Designing a small helical binder for a yippee-like protein

The target is a yippee-like protein from the brown alga Ectocarpus. Its binding site consists mostly of loops, and brings the early part of the chain together with a short strand and the tail at the C-terminus.

Target sequence: MPRVLTRFIEEPQVFACANCKTHLSTEGNIESKDFTTQNGRGFLINKLINVTNGPSADRSLRTGMHVCQDVYCVTCDTNVGWKYIKAFNQTERYKVGNFVLDAVKVINYHWESVD

The starting binder, 78 residues long: SDEEIFKIFEEIAEKLLKEFAKNVTKEILYKIQEMIFEAYQILGPTEEVEELEKKVKEMVKEIIKKKKEEEKKEKENQ

In silico complex, binder last:
Amino acid sequence: MPRVLTRFIEEPQVFACANCKTHLSTEGNIESKDFTTQNGRGFLINKLINVTNGPSADRSLRTGMHVCQDVYCVTCDTNVGWKYIKAFNQTERYKVGNFVLDAVKVINYHWESVD
Amino acid sequence: SDEEIFKIFEEIAEKLLKEFAKNVTKEILYKIQEMIFEAYQILGPTEEVEELEKKVKEMVKEIIKKKKEEEKKEKENQ
């Protein structure tokens, strides 16, 4: 099988897939830490890499109807969160284009820093 | 084979850590991080790769700590 191409994030801190350590994002991409998933805490985050998007689906969320795509680690196919495609409520449209990253699906991966 | 590939990563890790100990820079540290990233990508999250990561991270931490202690002692000299 051909190897899936993944990107290395050249930062001292990254969020990596808890299962396979593929890099997904950084803390600097977080818009809000006050989101939730069915598994606990979620981060509203403006950028994910090394992921694939599933099909669009309508979802009845606490904040109203949305269209979302589940998002998967490209390496191991673990579901790591979702992308907001559409928000029917005007007050929720700021989410569109952003993702929820499921905190239990990632490791906050630090290397010691050099000043 | 996977064993041969893993031994190559161990050899690269040893060389990079020696280089890092001689010149504690972000550039060499990112090369070490990228080597570990590649080990996971090629070999997967096996026990051997996880153990290599743990060893490398501990050695990186020790090297940086030693460098900071040397810099602190130098600043105590006039």

All structures and all shifts in binding described here come from computation, not from experiment. Each candidate is made from the template, meaning the best design so far. Substitutions are always in the binder, and target residues are identified as such.

What happens with P45Q, in a loop, and V60Y, in helix 3? The pair is predicted to impair binding. In the template, P45 grazes target N19 and C20, while V60 rests against target W111. The candidate has no reliable docked position, so crowding of the tryptophan by the larger tyrosine is only a guess.

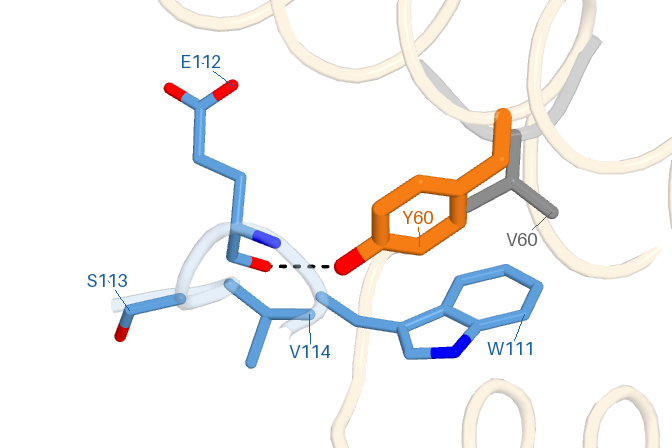
V60Y near target W111 and E112, with the old side chain gray, the new one orange and target residues blue. Each close-up shows one of several predicted models, with close polar atoms joined by dashes; a bond that most other predictions lack is treated as absent in the text.

How does E38G in helix 2 fare with E50T and E53Q in helix 3? Together they are predicted to destabilize the complex. E38 and E50 form salt bridges with target R3 and K21, respectively, and E53 hydrogen-bonds to target Y109. Neutral replacements cannot keep the bridges, though the candidate's placement is too uncertain to show which change matters.

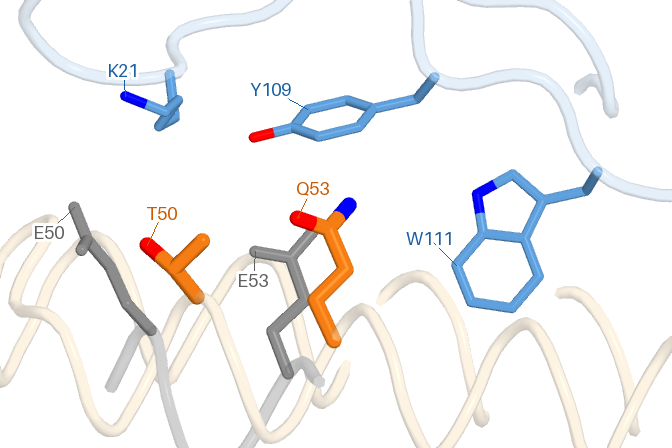
E53Q and E50T with target K21, Y109 and W111.

What about Q41E in helix 2 with E50D? Binding is predicted to be impaired, and no clear arrangement emerges. Q41 hydrogen-bonds to target T6 and T22. Glutamate lacks its amide donor, and the shorter aspartate at 50 may reach target K21 less easily.

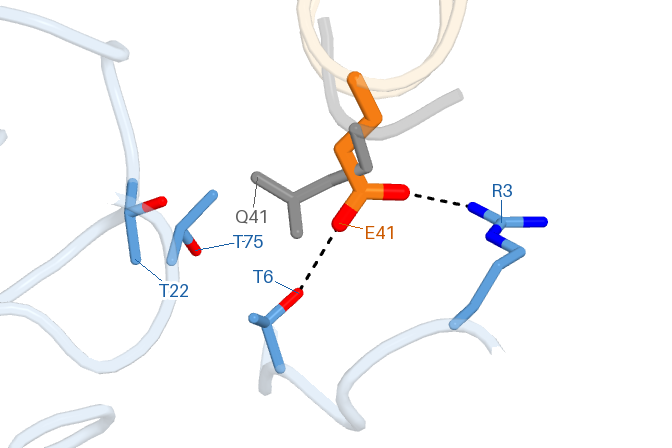
Q41E beside target T6 and T22.

Where does L29Y in helix 2 lead when paired with E50G? It is predicted to destabilize the complex. L29 lies just within reach of target W111, E112 and V114. Tyrosine may be too bulky there, and glycine gives up the bridge to target K21, but the new contacts cannot be assigned.

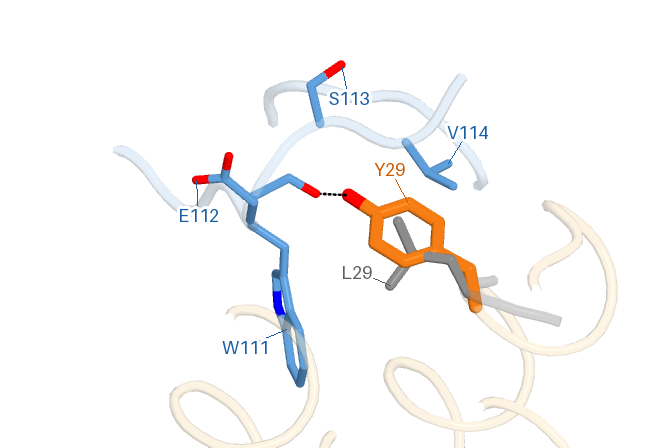
L29Y near target W111, E112 and V114.

Does K26E in helix 2, together with E53Q, help or hurt? This candidate is predicted to impair binding. K26 leans on target V114, and E53 on target Y109. The docking is unresolved, although a new negative charge could plausibly be repelled by the target's acidic tail.

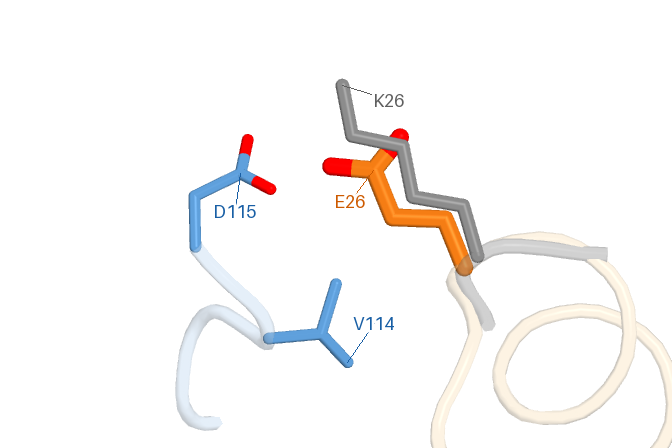
K26E with target V114 and D115.

What follows from Q33P and Y40L in helix 2, plus K61N in helix 3? The prediction is a destabilized complex of uncertain geometry. In the template, Q33 sits against target F8 and W111, Y40 meets target K21, and K61 skims target E112. Proline disrupts helical hydrogen bonding, which makes it a reasonable suspect among the three.

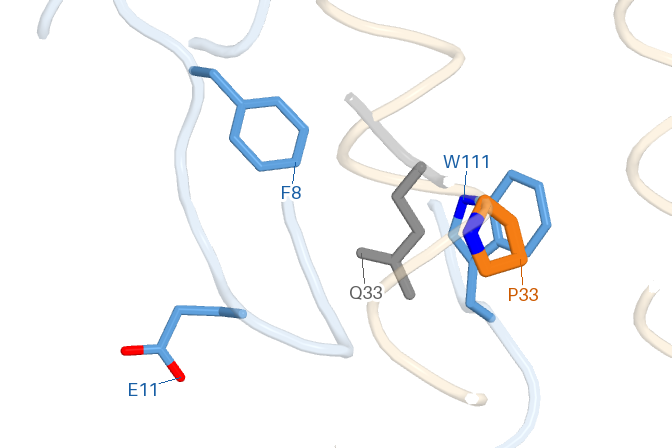
Q33P laid onto the template's pose, with target F8, E11 and W111.

And if helix 2 takes F37A and Q41M? These are predicted to impair binding severely. F37 nestles against target R7, F8 and H23, a surface that alanine is too small to cover, and methionine cannot reproduce the hydrogen bonds of Q41. Either loss might explain why the binder finds no dependable position.

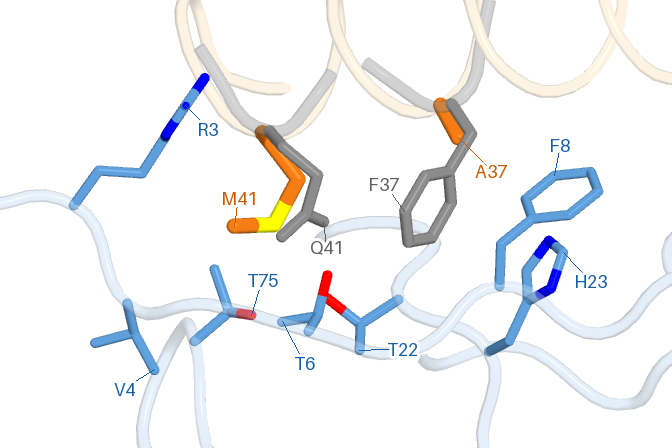
Q41M and F37A among target T6, F8, T22 and H23.

What do L29N and F37Y do? They are predicted to stabilize the complex greatly, and this candidate becomes the template. Where leucine made only glancing contact, N29 hydrogen-bonds to target W111 and the backbone of target E112, and rests on target V114. Y37 keeps an aromatic ring against target F8 and H23, meets target T22, and adds hydrogen bonds to target T6 and the backbone of target R7 and H23.

Loops often leave backbone groups free to pair, which may be why these polar side chains suit the site, though neither substitution is tested alone. Elsewhere, K61 settles against target E112, I36 leaves target W111, and the salt bridges of E38 and E50 disappear, suggesting that those bridges are dispensable here.

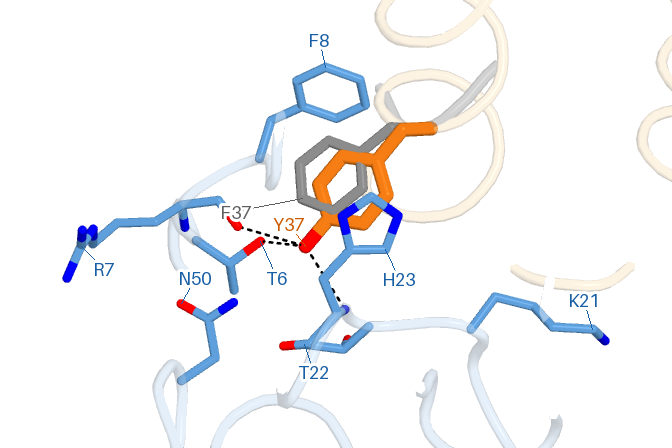
F37Y surrounded by target T6, R7, F8, T22 and H23.

How does the template respond to Q33L and Y37A? Binding is predicted to be sharply impaired, with no trustworthy docking. Leucine could in principle still cover target F8 and W111, so the likelier cause is alanine, which removes both the ring and the hydroxyl at 37.

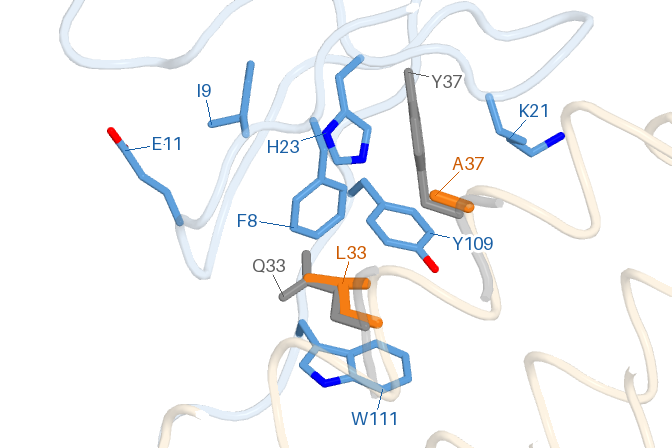
Y37A and Q33L with target F8, H23 and W111.

What comes of E34I and Q41S, both in helix 2? The two are predicted to destabilize the complex. Isoleucine lies against target F8, as glutamate did. Serine, apparently too short, loses the hydrogen bonds to target T6 and T22 and only brushes target R3. Y30 also loses target E11, while the bridge from E50 to target K21 returns without rescuing the candidate.

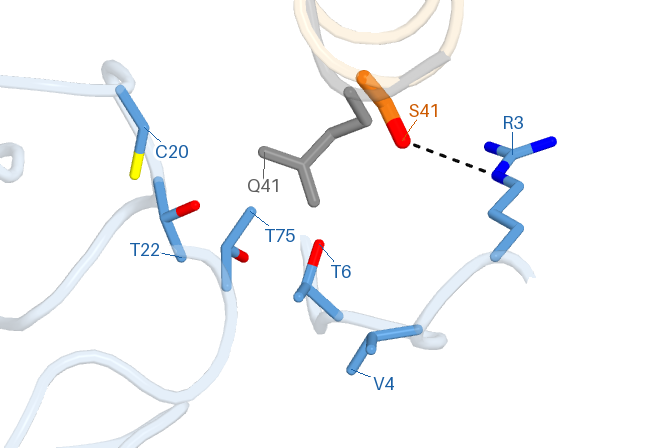
Q41S near target R3, T6 and T22.

Which way do Q33G, E34M and V60A move things? They are predicted to impair binding greatly. M34 still meets target F8, but G33 hardly reaches target F8 or W111, and A60 loses an already faint contact. V56 parts from target W111, and Y30 from target E11. Poorer cover of the aromatic rings, perhaps with a looser helix, seems to outweigh new salt bridges from E50 and K68 to target K21 and E112.

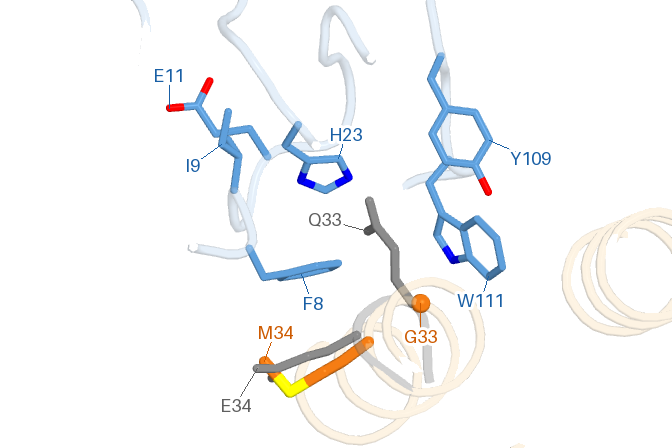
Q33G and E34M beside target F8 and W111.

What is the effect of Y37Q with E50K? The complex is predicted to be strongly destabilized, and its arrangement is unclear. Glutamine can form hydrogen bonds but has no ring to lay against target F8 and H23, so polarity alone may not suffice. E50 only grazes target K21, though a lysine there could add repulsion.

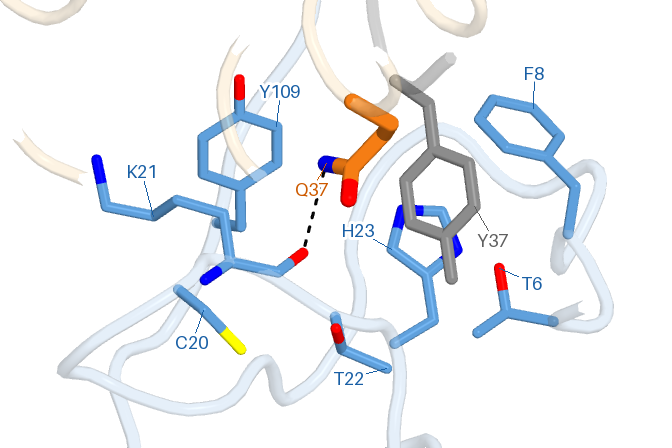
Y37Q with target T6, F8, T22 and H23.

How about F20Y in helix 1, E34L in helix 2 and I64T in helix 3? This set is predicted to impair binding. L34 keeps contact with target F8, and T64 with target E112. Target V114, however, loses its packing with binder positions 24, 29 and 64, and Y20 scarcely reaches it. That valine probably prefers the less polar F20 and I64, and salt bridges gained by E50 and K68 do not make up the difference.

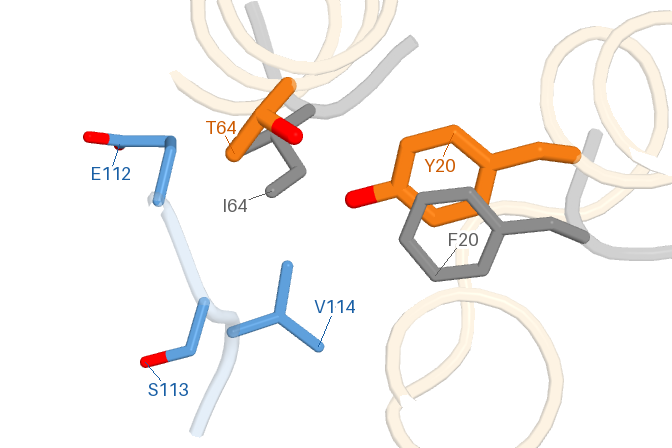
I64T and F20Y around target E112, S113 and V114.

What if Q33K accompanies Y37Q? A large destabilization is predicted, leaving no well-defined complex. The ring at 37 is again missing, and lysine would bring a charge close to target F8 and W111. Both may contribute.

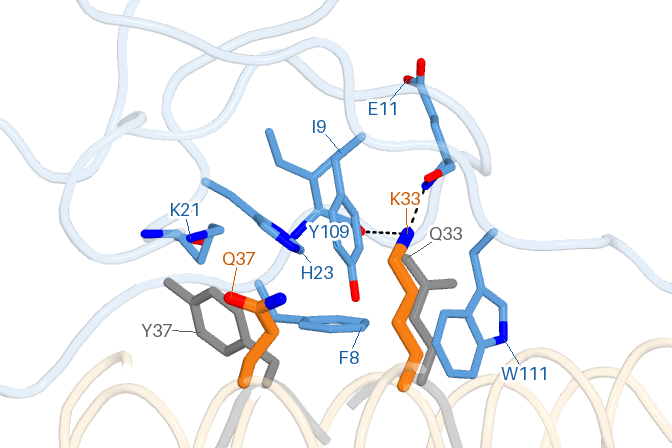
Y37Q and Q33K near target F8, H23 and W111.

How do the helix 2 neighbors N29H and Y30R perform? They are predicted to impair binding heavily. H29 retains the backbone hydrogen bond to target E112 and contact with target V114, but loses the bond to target W111. Whereas Y30 lay along target E10 and E11, R30 engages only the former, adding a salt bridge. I36 regains target W111, and V24 leaves target V114. The lost hydrogen bond or the lost tyrosine surface could be responsible.

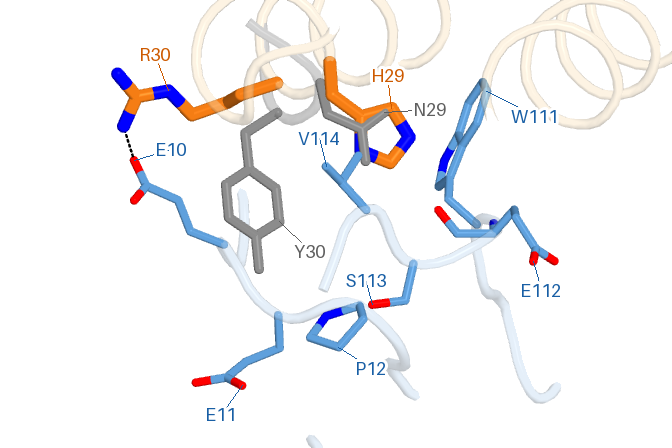
N29H and Y30R with target E10, E11, W111 and E112.

What do two valines, E34V and Y37V, bring? They are predicted to destabilize the complex severely, and the binder cannot be placed with confidence. Both positions face target F8 in the template. Valine lacks tyrosine's reach and hydroxyl, and its branching near the backbone may also weaken the helix.

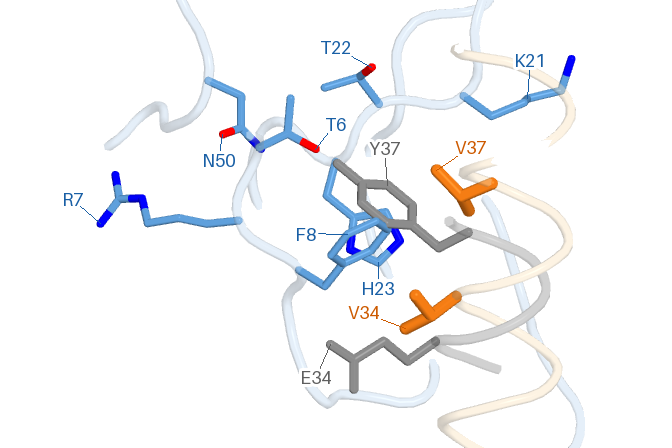
Y37V and E34V near target T6, F8 and H23.

What results from Q33M with E34Y? The pair is predicted to improve binding, and both enter the template. M33 keeps glutamine's contacts with target F8 and W111 and extends to target Y109, although V56 loses target W111. Y34 stays on target F8. Flexible, nonpolar methionine plausibly fits well among three aromatic rings, but tyrosine may share the credit.

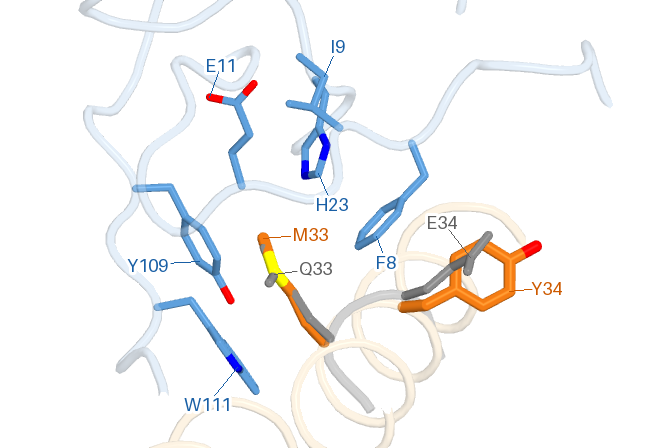
Q33M and E34Y among target F8, Y109 and W111.

How does I8E in helix 1 combine with Y34R, and with E51K in helix 3? The three are predicted to stabilize the complex and are carried forward. Unlike isoleucine, binder E8 reaches target M1. R34 keeps contact with target F8, and position 51 has no lasting contact before or after. Binder I5, F9 and E38 now meet target P2, M1 and V4, respectively, while I42 leaves target R3. Broader contact with the target's N-terminus may explain the gain, though no substitution is isolated.

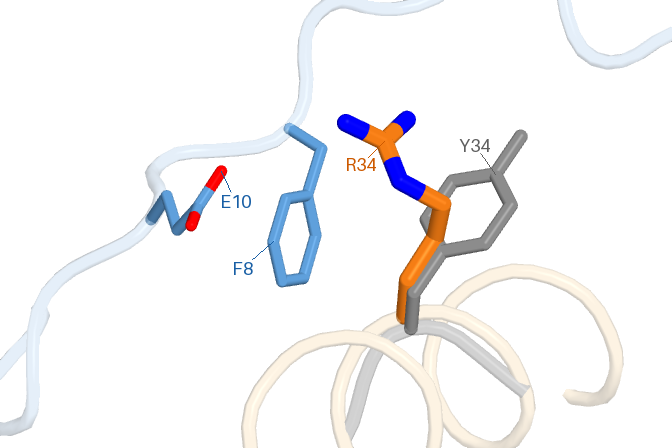
Y34R beside target F8 and E10.

The best design overall carries I8E, L29N, Q33M, E34R, F37Y and E51K, which together are predicted to improve binding greatly over the start.

Its sequence: SDEEIFKEFEEIAEKLLKEFAKNVTKEINYKIMRMIYEAYQILGPTEEVEKLEKKVKEMVKEIIKKKKEEEKKEKENQ

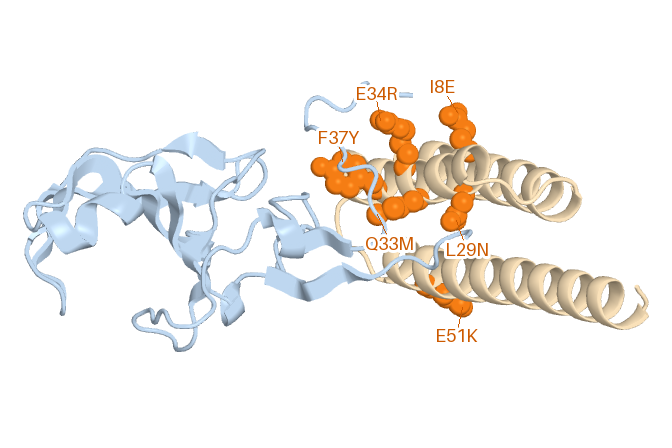
The final complex, with the target pale blue, the binder pale orange and side chains that differ from the start as orange spheres.

The predictions favor a binder whose second helix carries the interface. At 37 they favor an aromatic ring against target F8 and H23, with tyrosine also offering hydrogen bonds to the nearby loops. They favor a compact amide at 29 for target W111 and E112, a longer amide at 41 for target T6 and T22, and methionine at 33 among target F8, Y109 and W111. Tyrosine is worth keeping at 30, whereas position 34 reaches target F8 with many kinds of side chain.

Around this center, nonpolar F20, V24 and I64 enclose target V114, E53 and K57 hydrogen-bond to the target's strand at Y109 and H110, and helix 1 meets the target's N-terminus. Because the substitutions come in groups, these preferences remain inferences. The predictions argue against removing the ring at 37, shortening 41, putting proline or glycine at 33, or trading close packing for peripheral salt bridges.